# A nanobody against a phage tail assembly chaperone

An asparagine on a helix of the phage tail assembly chaperone from Ligilactobacillus acidipiscis marked this site, hydrogen-bonding to both backbone and side chain in the starting nanobody's CDR3. All structures and changes in binding described here were computed, not measured.

Target sequence: MKIKVEQFKKTPFEVKASNKNVTAAYELQLNFAKVSQKMEQEDIDPMDIMQLNLDTTNHVIQFVCDILKLNDKQKDILEDMETQETTELATRISMRLMGMSEAEIASANEDKNGEEESPKK

Starting nanobody: EVQLVESGGGQVETGGSLRLSCQASGSTLRPLLRAWFRQRPGKEREFVATIRSLSGKTTYGSSVKGRFTISRDNAKSTVYLQMNSLKPEDTAVYYCYAVFPGFSSWGQGTQVTVSS

Numbering runs sequentially along each chain, not by an antibody scheme. The asparagine was target N53, and around it CDR3 also reached target F32, M39, I49, T57, T83, Q84 and T87. CDR1 lay against target Q84 and E88, while CDR2 met the acidic stretch at target E40 and E42. Every swap was made in the nanobody, on the best design so far, called the parent.

## The loops around target Q84, E88 and E40

F103L, in CDR3, was predicted to weaken binding. The phenylalanine had rested against target T83 and Q84, with its backbone hydrogen-bonded to N53. With leucine the nanobody could not be placed reliably, suggesting that in this parent the broad ring helped to seat the loop. The swap was dropped.

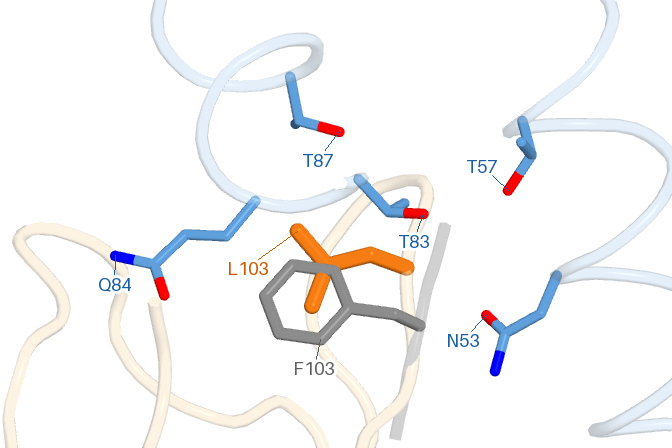
F103L near target N53, T83 and Q84, with the old side chain gray, the new one orange and target residues blue. In every panel, a dashed line is a polar contact in that particular model; the text follows the consensus of the predictions, so the two can differ.

In CDR1, L29I was computed to be unfavorable. Leucine had lain against target T87 and E88, and its isomer gave no dependable model of the complex. Isoleucine branches closer to the backbone, so the difficulty was probably one of shape. Leucine stayed.

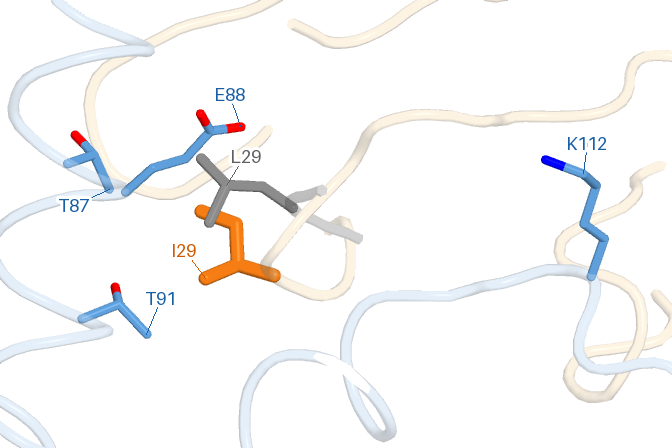
L29I beside target T87, E88, T91 and K112.

The CDR2 swap S53T left predicted binding about where it was. Serine only grazed target E40, as did threonine, so the added methyl had little to engage. Elsewhere, binder S104 lost its hydrogen bond to target N53 at no evident cost. The parent was kept.

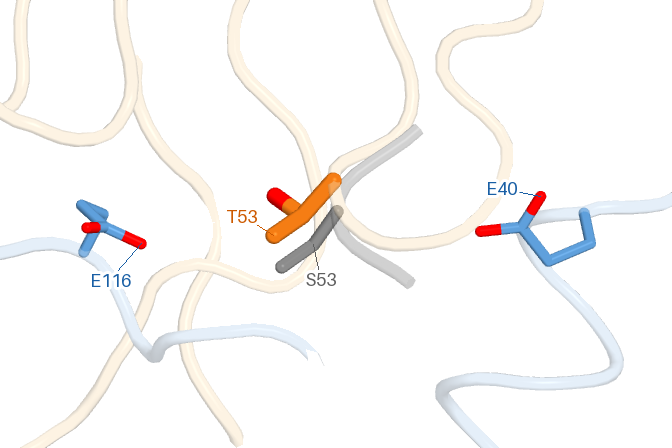
S53T with target E40 and E116.

## CDR3 against the target helices

G102A, in CDR3, was predicted to strengthen binding greatly. Glycine had offered only a backbone hydrogen bond to target T57. Alanine kept it and set a methyl against target T56 and T87, probably filling a small hollow between the threonines while restricting a flexible backbone. Binder E1 and S27 gained contacts with target Q84, and binder F37 met target I44, although binder P101 lost its backbone bond to T87. This variant became the parent.

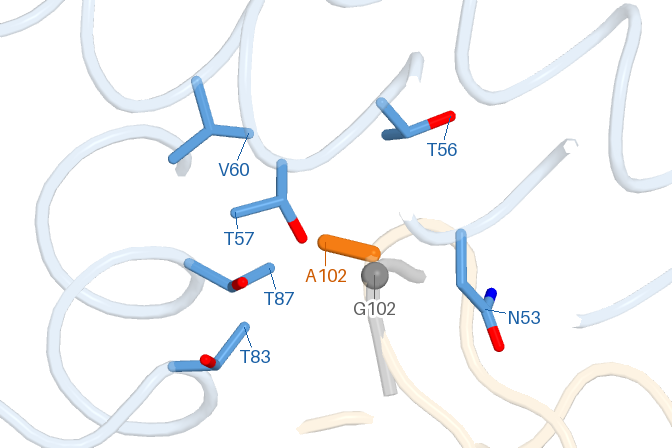
G102A among target T56, T57, V60 and T87.

Farther along the loop, S104G was predicted to destabilize the complex severely. Serine had bonded to target N53 through both backbone and hydroxyl, and with glycine no convincing arrangement emerged. Since the S53T variant had tolerated losing the side-chain bond, extra loop flexibility may have mattered as much as the missing hydroxyl. Serine was retained.

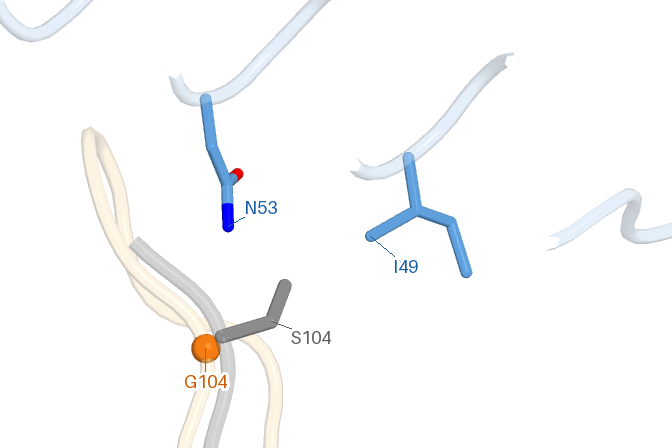
S104G beside target I49 and N53.

A variant combining S27A, L54K, P101S and A102K across the three loops was computed to be highly unfavorable. In the parent, binder S27 bonded to target E88, L54 leaned on target E40, P101 met target F32, and A102 sat between the threonines. The variant had no reliable placement and was discarded. Forcing a long, charged lysine into the alanine's space was a plausible cause, but no swap was isolated.

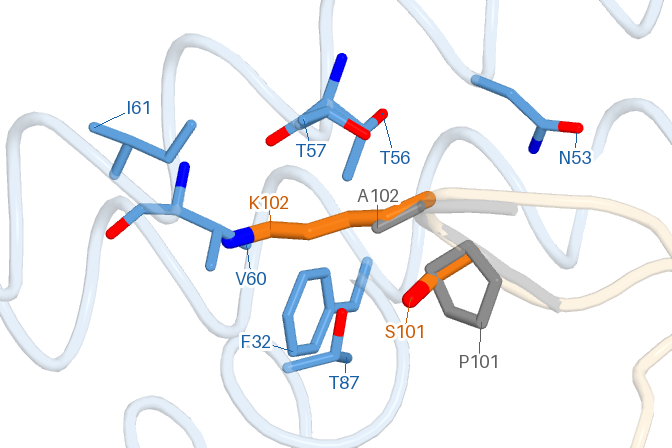
A102K and P101S laid onto the parent's pose, near target F32, N53, T56 and T87.

A102H, made alone, was predicted to weaken binding sharply. Where the methyl had fitted against target T56 and T87, the imidazole gave no trustworthy complex. The polar ring was probably too large for that space, and alanine stayed.

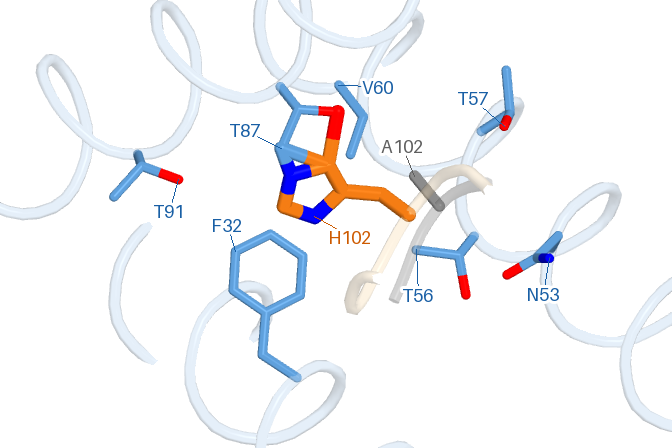
A102H among target T56, T57, V60 and T87.

## The CDR1 edge and the length of CDR3

T28D, in CDR1, was computed to be roughly neutral. The backbone hydrogen bond to target E88 survived, but threonine's contact with target N109 went, and the new carboxylate sat close to that of E88. That this cost so little suggested the position worked mainly through its backbone. The swap was not adopted.

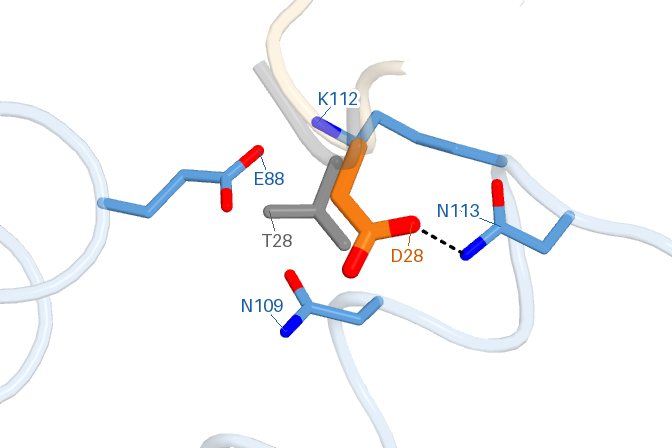
T28D near target E88, N109 and K112.

Back in CDR3, a large destabilization of the complex was predicted for A102L. Alanine's fit against target T56 and T87 gave way to an uncertain placement, and the variant was set aside. Leucine is nonpolar yet fared like histidine, which pointed to size as the limit here.

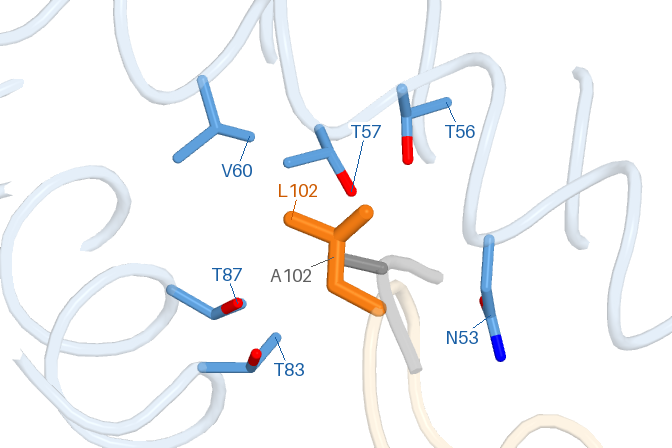
A102L surrounded by target N53, T56, V60 and T87.

At the base of CDR3, Y97M was computed to be strongly unfavorable. Tyrosine had lain against target I49, whereas methionine found no lasting partner. Binder E1 also lost its backbone bond to target Q84, and binder S27 let go of target Q84 and E88. A rigid ring here may have helped to orient the whole nanobody in a way a flexible chain could not. Tyrosine remained.

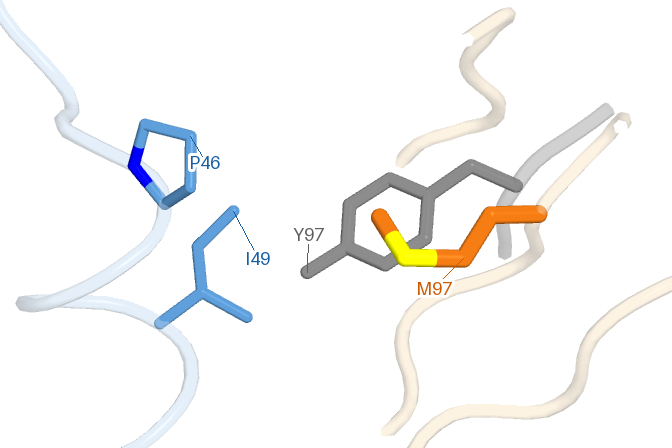
Y97M next to target P46 and I49.

## Across the three loops

Together, R30K in CDR1, K57S in CDR2, and F100Y and F103L in CDR3 were predicted to strengthen binding. Binder R30 had only brushed target E116 and E117, while K30 lay against target G114 and hydrogen-bonded to its backbone. Binder K57 had been marginally in touch with target E40, and S57 made no persistent contact. Y100 kept the backbone bond to target N53, and L103 kept the packing against target T83 and Q84. Target Q84 gained binder L29 as a neighbor but lost its packing with S27 and its bonds to the V2 and G26 backbones.

The lysine's new bond was an attractive explanation, but none of the four swaps could be given the credit. F103L had been computed to be unfavorable in the starting design, so either its surroundings now suited it or the other swaps outweighed it. All four joined A102 in the new parent.

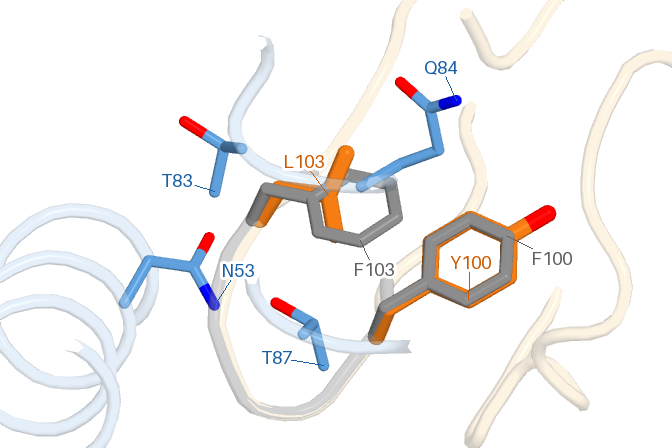
F103L and F100Y with target N53, T83, Q84 and T87.

T50F and S55N in CDR2, combined with Y97E and P101L in CDR3, were predicted to weaken binding greatly. Binder T50 had scarcely reached target I44, but S55 had bonded to target E40, Y97 had covered target I49, and P101 had met target F32 while its backbone bonded to N53 and T56. No credible complex resulted, and the parent stood. Placing a charge beside an isoleucine and removing proline's rigidity were both possible liabilities, though their effects could not be separated.

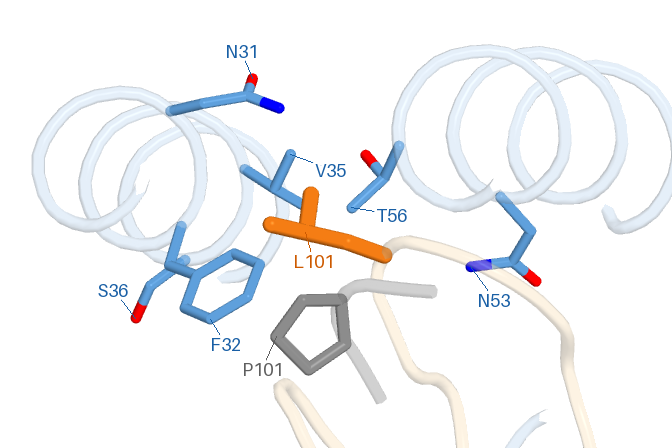
P101L laid onto the parent's pose, near target F32, V35, N53 and T56.

## CDR2 around target E40

L54F made no appreciable difference to predicted binding. Like leucine, phenylalanine rested on target E40 and bonded to it through the backbone. Either nonpolar side chain could apparently cover the glutamate's aliphatic stem, and leucine was kept.

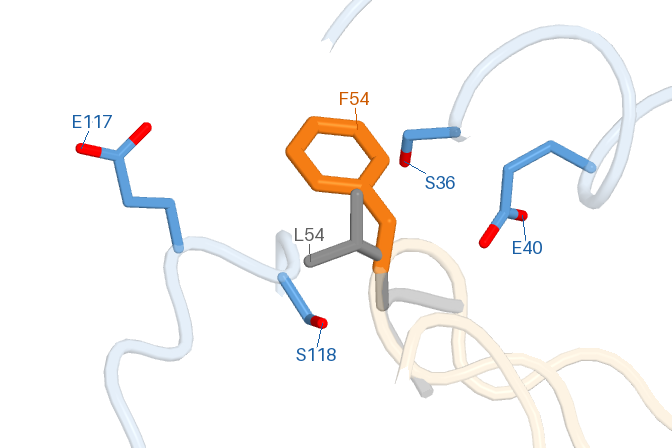
L54F beside target S36, E40 and E117.

Next door, S55N was computed to be highly unfavorable. Serine had held target E40 with both backbone and hydroxyl, a compact way of cradling a carboxylate. With asparagine the docking became uncertain, perhaps because the longer amide could not reproduce that geometry. The swap was rejected, and it could by itself have accounted for the outcome of the earlier combination containing it.

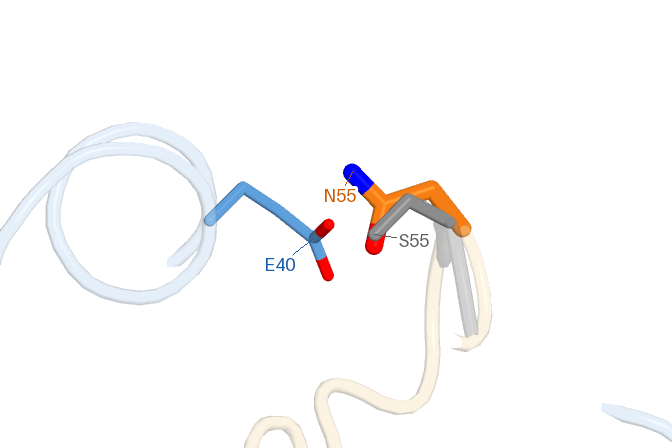
S55N laid onto the parent's pose beside target E40.

## Packing from target M39 to E88

The set L29F, Y97N, A102V and S104A was predicted to destabilize the complex severely. It altered the CDR1 leucine lying across target Q84, T87 and E88, along with the CDR3 residues facing target I49, the threonines and N53. The variant could not be positioned with confidence and was dropped. Other swaps at each position had already been computed to be unfavorable, so valine at 102 could not be singled out.

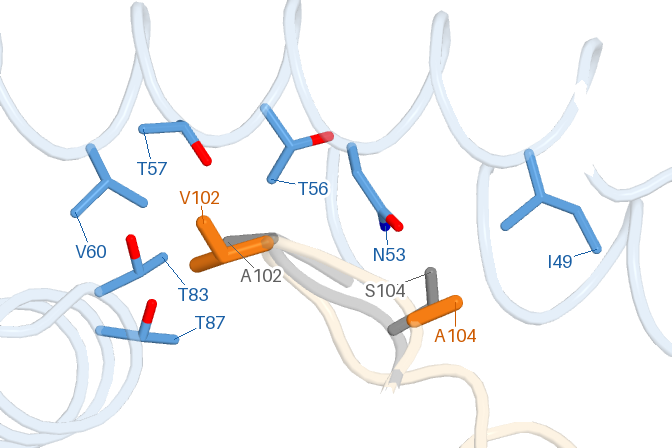
A102V and S104A laid onto the parent's pose, among target N53, T56, T57 and T87.

Much weaker binding was predicted when L29R and L32F in CDR1 were joined with S53D and L54F in CDR2. Besides the packing of L29, the parent had binder L32 against target V35, S36 and M39, and the backbones of S53 and L54 bonded to target E40. No reliable structure emerged to show what replaced these. L54F alone had been neutral, so suspicion fell on charge at 29, bulk at 32 or an aspartate beside E40. The parent was unchanged.

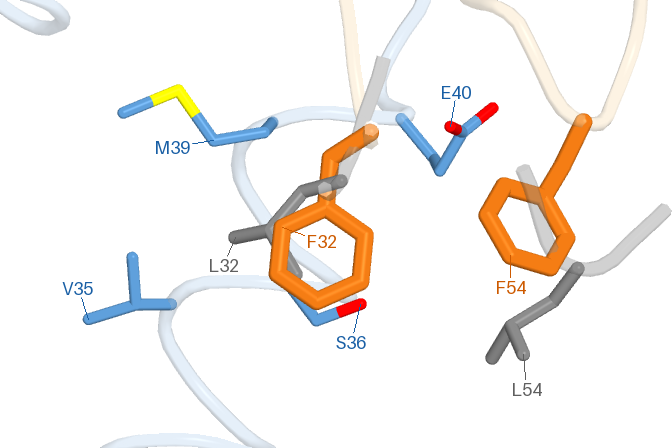
L32F and L54F with target V35, S36, M39 and E40.

S27Y, in CDR1, was computed to be unfavorable. Serine had hydrogen-bonded to target E88 and, through its backbone, to target K112. Tyrosine traded these for contact with target Q84, while binder V2 and L29 lost their packing on Q84 and binder T28 left target N109. The ring seemed to displace its neighbors, and serine stayed.

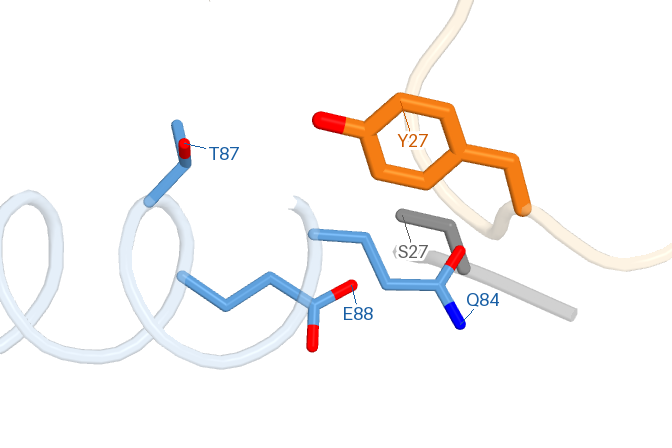
S27Y near target Q84, T87 and E88.

## The whole interface

The best design carried R30K, K57S, F100Y, G102A and F103L. Its interface was modelled with confidence, and it was predicted to bind far more strongly than the starting nanobody.

Final nanobody: EVQLVESGGGQVETGGSLRLSCQASGSTLKPLLRAWFRQRPGKEREFVATIRSLSGSTTYGSSVKGRFTISRDNAKSTVYLQMNSLKPEDTAVYYCYAVYPALSSWGQGTQVTVSS

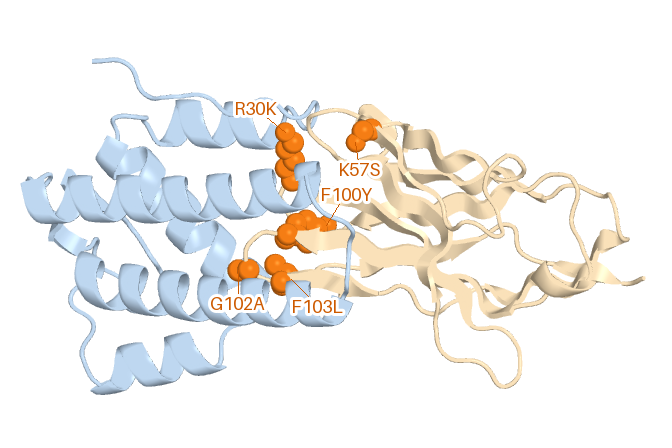
The final complex, with the target pale blue, the nanobody pale orange and side chains that differ from the start shown as orange spheres.

Above all, the predictions favored a CDR3 whose backbone bonded to target N53, T56 and T57, with alanine at binder position 102 between target T56 and T87. Glycine appeared too small there, and histidine and leucine too large. They also favored serine at 104 facing target N53 and tyrosine at 97 over target I49. Binder P101 and L32 supplied nonpolar contacts with target F32 and M39, respectively, though neither was varied alone, and the choice between phenylalanine and leucine at 103 remained unsettled.

On the flanks, the predictions preferred leucine at binder position 29 against target T87 and E88, and small hydroxyl side chains at 27 and 55 for target E88 and E40. Binder positions 28, 53 and 54, which bonded largely through backbone, tolerated the single swaps tried without gaining from them. The changes to avoid were enlarging the serines that held the glutamates, putting glycine at 104, removing the ring at 97 and crowding the small space at 102.